# Substitutions in a minibinder against a Corynebacterium metallo-endopeptidase

The target is an ImmA/IrrE family metallo-endopeptidase from Corynebacterium.

Target sequence: MIELEQLAASWGISIIHHTGGAKGYSWVDERIISLRHGLGEVQARCTLAHELAHHYYGDMPGVNGKRAAFQERRADRWAADRLISTSDYALAERLHGPHLGAIAAELGVTRALAEVWASQQSMRLAAG

Starting binder: MSKKEKKKKKKRKRRRDFVLLLYHIRQALMKYGVKEATKEALKKAKEYPSLKNHKDILELLDKLKNEGLTKEEVQKEIDKLMEASAKGKID

Predicted complex (target, then binder):
């Protein structure tokens, strides 16, 4: 969490908080991220990484649904790559077996994000 | 800086001020309640000249002053404006 907050600061991004609605919002041109109050540590970390991805890629709001879906998938891939290393995943898998929930818990990420990461590894190996 | 770049920069500042105003109102609401959030909203709106005559802000201020909203209702109004802004639906 502190590392992502430092990254946001290095990019000139202000982090604020809100209630209700989505877990996170980004205003890319305005350099603001808002995180929903009351998120657990794991959810907050994954949400912040996801919102930082939008700033990394310069994602525009108000795009068509196909473009919006692409932006979201790209943000998830970036967040997964940011938070999960191959060595850490391999160690977690050795400790817990091929149980994605337990692996995610060990890595301190959501199951959904660990799944995104694992899916990308399969695609990279098939391509290469 | 060109005229076009100055206009874009003013728009960015207005949008940033909008989000920050909503954040400050929400902070006052959570800490002190609806009455203080209303006072904070009126005070802070004056501190952001970029938001002068902003349609969505004027509507929010009118609701806060005149509709007797509960804390939960104020939170929902702010939530709607935050989401709309993030989606690019607010100038």
């Amino acid at each position: 969490m502190i590392e992502l907050e430092q990254l946001a600061a290095s990019w000139g991004i202000s982090i604020i908080h809100h209630t209700g609605g989505a877990k996170g919002y980004s205003w890319v041109d305005e350099r603001i991220i808002s995180l929903r109050h009351g998120l657990g540590e794991v959810q907050a970390r994954c949400t912040l990484a996801h919102e930082l991805a939008h700033h990394y890629y310069g994602d525009m709001p108000g795009v068509n649904g196909k473009r919006a879906a692409f932006q979201e998938r790209r943000a998830d891939r970036w967040a997964a790559d940011r938070l999960i290393s191959t060595s850490d995943y391999a160690l977690a898998e050795r400790l817990h077996g091929p149980h994605l929930g337990a692996i995610a818990a060990e890595l301190g990420v959501t199951r959904a994000l660990a799944e995104v990461w694992a899916s990308q590894q399969s695609m990279r190996l098939a391509a290469g | 800086m060109s005229k076009k770049e100055k206009k874009k920069k003013k728009k960015r500042k207005r949008r940033r001020d909008f989000v920050l105003l909503l954040y400050h109102i929400r902070q006052a609401l959570m800490k002190y309640g609806v009455k203080e959030a209303t006072k904070e909203a009126l005070k802070k709106a004056k501190e952001y000249p970029s938001l002068k005559n902003h349609k969505d802000i004027l509507e929010l201020l009118d609701k806060l002053k005149n509709e007797g909203l509960t804390k939960e209702e104020v939170q929902k109004e702010i939530d709607k404006l935050m989401e709309a802004s993030a989606k690019g639906k607010i100038d």

All structures and changes in binding described here are computed predictions, not measurements.

## R16F+R26H

Is this candidate a tighter or looser binder than the starting design? Neither: predicted affinity is about the same, so the starting design stays.

In binder helix 1, Phe16 lacks arginine's hydrogen bonds to target Ser14 and Glu30 but still rests against Glu30 and Ile32. Binder position 26 moves from target His18 to Thr19, which gains a hydrogen bond from binder Gln75. Gains may offset losses.

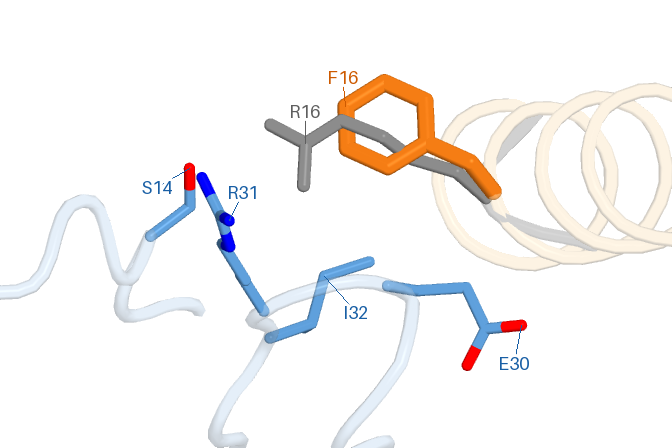
R16F, with the old side chain gray, the new one orange, and target Ser14, Glu30 and Ile32 blue. Throughout, dashed lines are the polar contacts of just the one model drawn; the text follows the consensus of the predictions, so the two can differ.

## R16I+Q75T

Should we worry that this pair harms binding? Yes, binding is predicted to worsen.

Binder Ile16 gives up the same hydrogen bonds as phenylalanine and also loses target Ile32, suggesting that reach matters. Position 75, in binder helix 4, only grazes target Thr19 before and after.

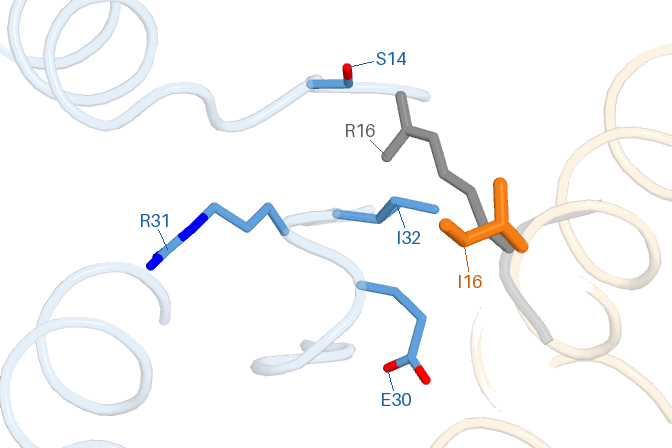
R16I beside target Ser14, Glu30 and Ile32.

## Y23T+A86R

Would this candidate bind less well than the best design so far? Yes, far less well, the prediction says.

Binder Thr23 still meets target Ile16, and binder Arg86 still meets target Tyr25 and Trp27. However, binder Arg12 and Glu83 lose contacts, and Arg15 loses its salt bridge to target Glu30. Replacing a small alanine with arginine may disturb the wider fit.

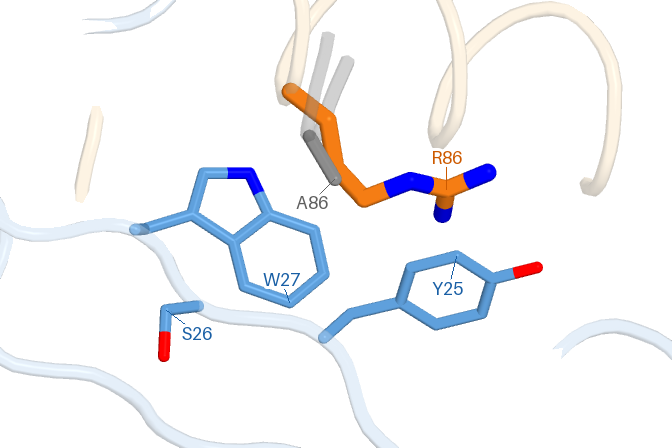
A86R beside target Tyr25, Ser26 and Trp27.

## V19I+K87I

What does this pair do to binding? It greatly impairs predicted binding.

The larger binder Ile19 adds target Glu30 to its contacts with Trp27 and Ile32, while binder Ile87 loses a backbone hydrogen bond to target Gly62. Crowding at position 19 is possible, but neither substitution is tested alone.

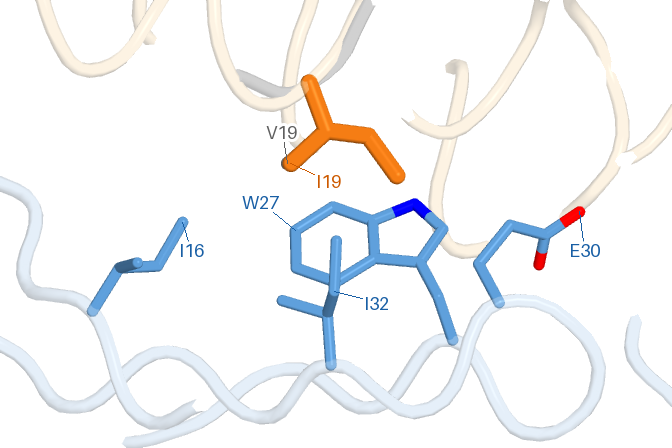
V19I among target Ile16, Trp27, Glu30 and Ile32.

## Q75M+D79N+E83R

What is the verdict: tighter, looser or the same? Much looser, as modelled.

Binder Met75 remains marginal, and Asn79 trades contact with target Gly20 for a hydrogen bond to the Thr19 backbone. Binder position 83 stays against target Tyr25 despite its reversed charge. These contacts do not explain the drop.

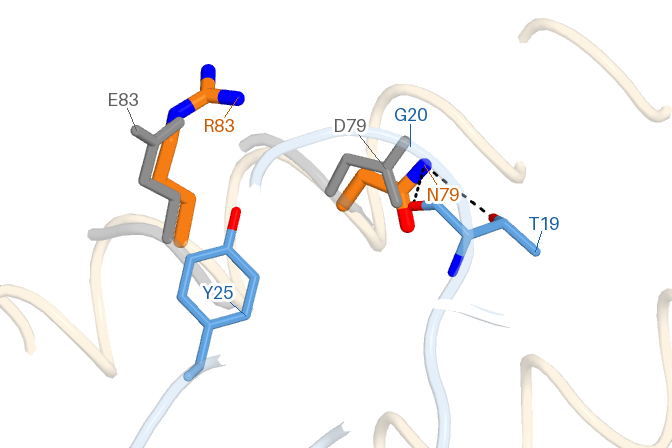
D79N+E83R near target Thr19, Gly20 and Tyr25.

## R12Y+R26E+A86G

Is this candidate tighter or looser than the best design so far? It is predicted to be far looser.

Binder Tyr12 retains target Asp29 and Glu30, and binder Glu26 adds a hydrogen bond to target Thr19. Without alanine's methyl group, binder Gly86 hardly reaches target Tyr25 and Trp27. The binder shifts, and its residues 83, 85 and 87 lose contacts. Glycine may also weaken the helix.

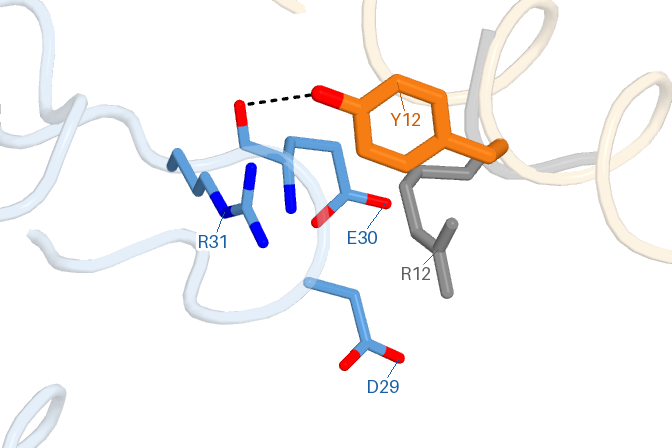
R12Y beside target Asp29, Glu30 and Arg31.

## D79N+S85T+K87H

Is there reason to fear for binding here? Yes, it is expected to weaken.

Binder Asn79 eases away from target Gly20, binder Thr85 adds a backbone hydrogen bond to target Trp27, and binder His87 preserves the backbone bond to target Gly62. With further contacts gained elsewhere, the decline has no clear structural explanation.

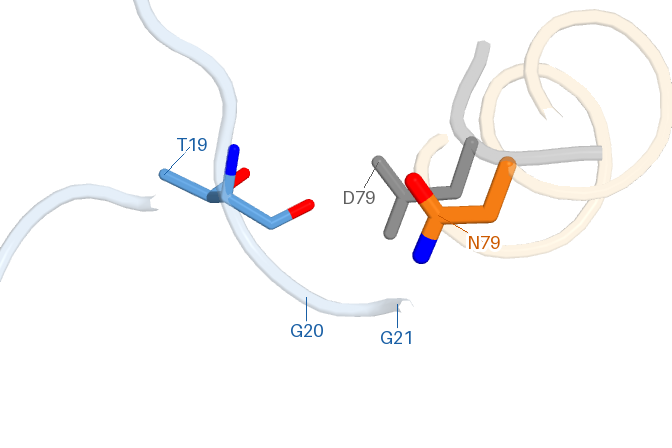
D79N near target Thr19, Gly20 and Gly21.

## R26M+K87Q+G88V

Would these substitutions make the design bind less well? Yes, computed binding is much weaker.

Binder Met26 exchanges target His18 for Thr19, and binder Gln87 switches its backbone bond from target Gly62 to Ser26. The binder repositions, and its Ser85 no longer nestles against target Trp27. Binder Val88 makes little contact but may restrict a loop where glycine allowed flexibility.

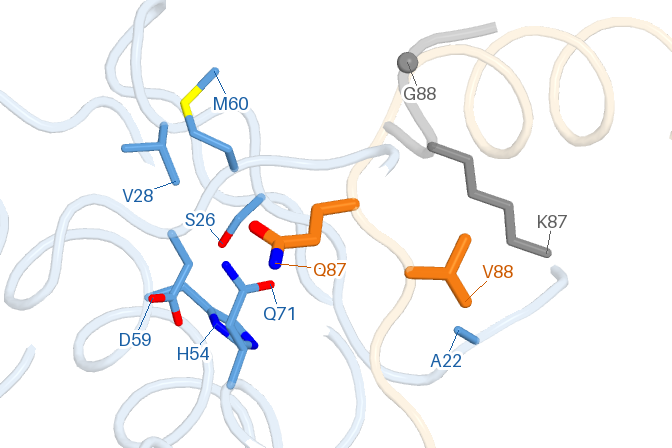
K87Q+G88V near target Ser26, Asp59 and Met60, with the old binder laid onto the new pose.

## L58K+M82V

How does this pair affect binding? It enhances predicted binding, and the candidate becomes the best design so far.

Binder Met82 lay against target Trp27; Val82 meets both Tyr25 and Trp27. A compact hydrophobic group plausibly suits these rings. Position 58, in binder helix 3, makes no lasting contact either way, though an indirect contribution is possible. The backbone bond between binder Lys87 and target Gly62 disappears, so it seems dispensable.

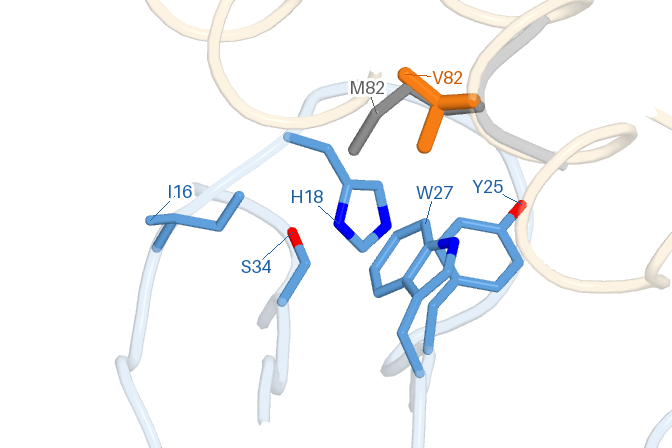
M82V among target Ile16, His18, Tyr25 and Trp27.

## R15K+Y23W+E83R

Tighter, looser or unchanged? Far looser, according to the prediction.

Binder Lys15 preserves the salt bridge to target Glu30, although binder Arg12 loses touch with that residue. The bulkier binder Trp23 leaves target Ile16 for His17 and His18, and binder Arg83 only brushes target Tyr25. Poorer hydrophobic packing may contribute.

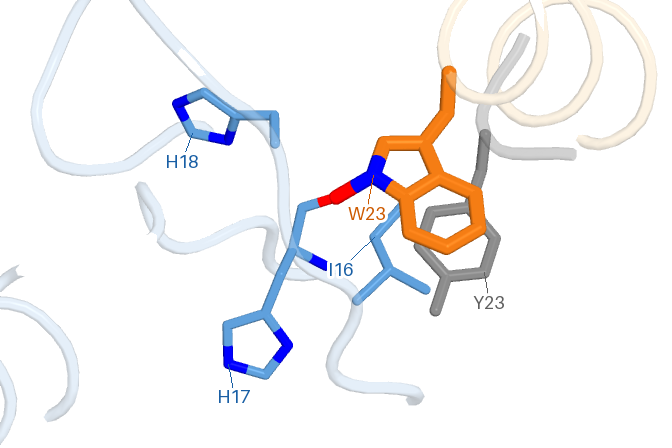
Y23W beside target Ile16, His17 and His18.

## R16Y+D79Y+E83D

Does this candidate hold the target more tightly or more loosely? Much more loosely, as computed.

The replaced binder residues had hydrogen bonded to target Ser14, Glu30 and Thr19 and touched Tyr25. The candidate cannot be placed reliably, so its contacts offer no explanation.

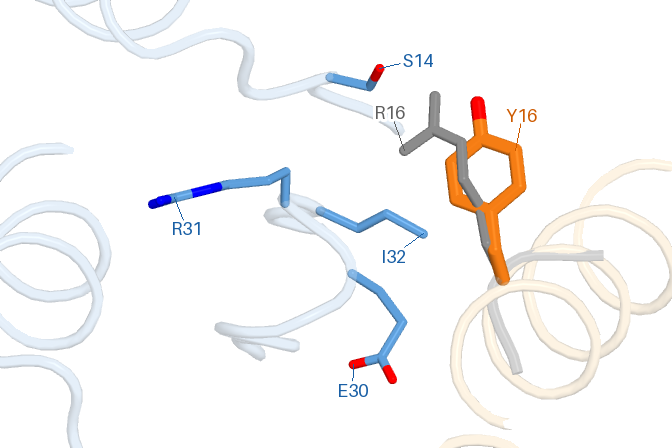
R16Y with target Ser14, Glu30 and Ile32.

## R26G+Q27E+K58L

Should we worry that these substitutions wreck binding? No, they are predicted to improve it, and all are carried forward.

Binder Gly26 gives up target His18, while binder Glu27 hydrogen bonds to target His37, which glutamine only skimmed. A carboxylate is a good partner for histidine, and removing the neighboring arginine may help. Binder position 58 returns to leucine, still outside the interface. The individual contributions remain unresolved.

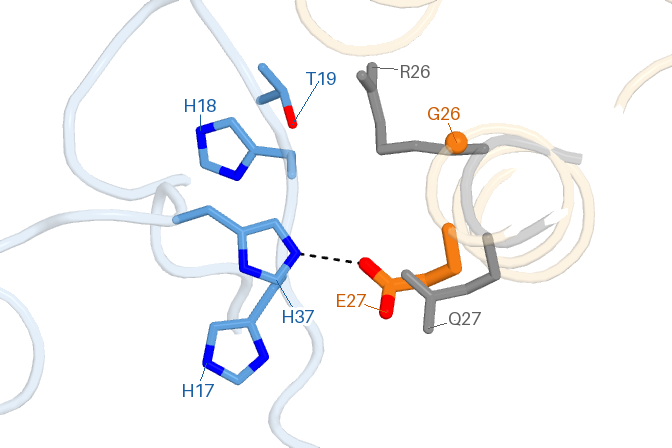
R26G+Q27E near target His18, Thr19 and His37.

## R15Y+E27S+A86H

Would this candidate bind less well than the best design so far? Yes, by a wide predicted margin.

No dependable arrangement emerges. Binder Arg15 had met target Glu30, and binder Glu27 had bonded to target His37. Serine may be too short for that bond, and binder His86 may crowd the target rings that accommodated alanine.

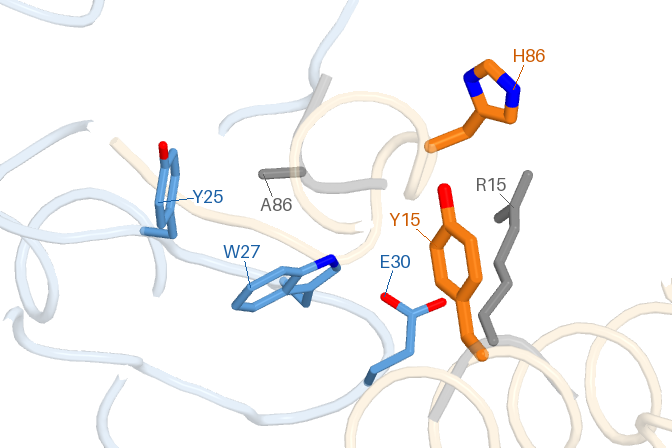
A86H+R15Y laid onto the earlier design's pose, with target Tyr25, Trp27 and Glu30.

## V19I+E27R

What happens to binding with this pair? It weakens in the prediction.

Binder Arg27 loses the hydrogen bond to target His37. Binder Ile19 again reaches target Glu30, while neighboring binder Leu20 loses target Ile32. Either the missing bond or the added bulk could be responsible.

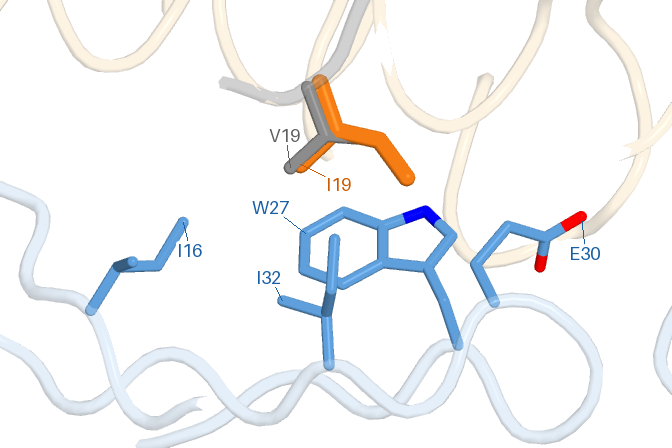
V19I beside target Trp27, Glu30 and Ile32.

## R16H+V19D+L20I

Is the verdict tighter, looser or the same? Modelled binding is far looser.

All three original binder residues touched target Ile32, and the candidate has no trustworthy placement. One likely cost is putting charged binder Asp19 against hydrophobic target Trp27 and Ile32.

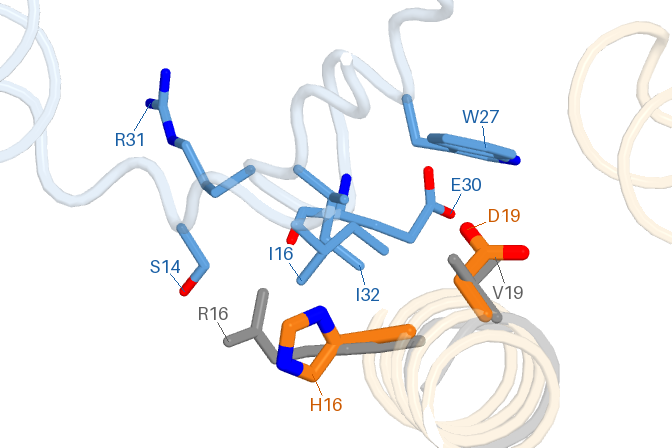
R16H+V19D laid onto the earlier design's pose, with target Ser14, Trp27, Glu30 and Ile32.

## R16D+D79N+S85R

Is this candidate tighter or looser than the best design so far? It is expected to be much looser.

Binder Asp16 loses arginine's hydrogen bonds and brings negative charge near target Glu30, probably repelling it. Binder Arg12 also loses its contacts. Binder Asn79 meets target Gly20, and binder Arg85 swaps a hydrogen bond to target Trp27 for a salt bridge to Glu30, apparently without compensating.

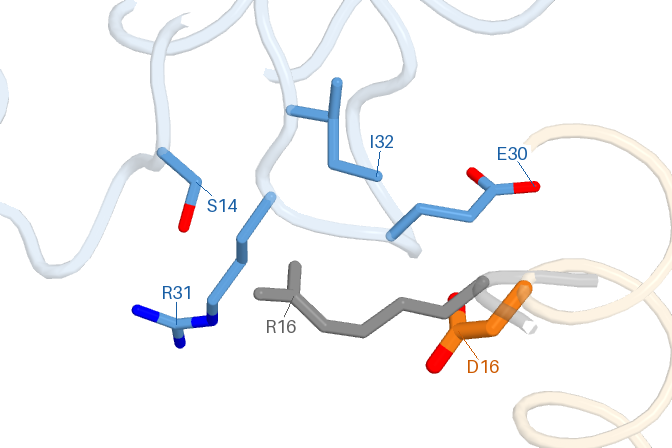
R16D beside target Ser14, Glu30 and Arg31.

## R26G+Q27E+M82V

The best design overall carries these three substitutions and is predicted to bind far better than the start.

Final binder: MSKKEKKKKKKRKRRRDFVLLLYHIGEALMKYGVKEATKEALKKAKEYPSLKNHKDILELLDKLKNEGLTKEEVQKEIDKLVEASAKGKID

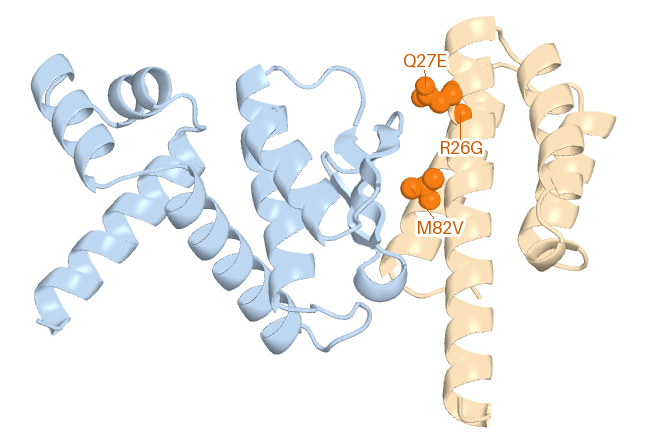
The final complex, with the target pale blue, the binder pale orange and side chains that differ from the start as orange spheres.

What does this target want from a binder? The predictions favor compact side chains against its aromatic surface: binder Val82 and Ala86 on target Tyr25 and Trp27, and binder Val19 on target Trp27 and Ile32. Around these, binder Ser85 hydrogen bonds to target Trp27, while binder Leu20, Tyr23 and Glu83 cover target Ile32, Ile16 and Tyr25, respectively.

They also favor long, positive side chains at binder positions 12, 15 and 16 near target Asp29 and Glu30, although one candidate tolerates Phe16. Binder Glu27 supplies a hydrogen-bond partner for target His37.

Because substitutions come in groups, the warnings are inferences. In the binder, the predictions favor avoiding negative charge at 16, charge or extra bulk at 19, arginine at 27 or 83, and either glycine or a large side chain at 86.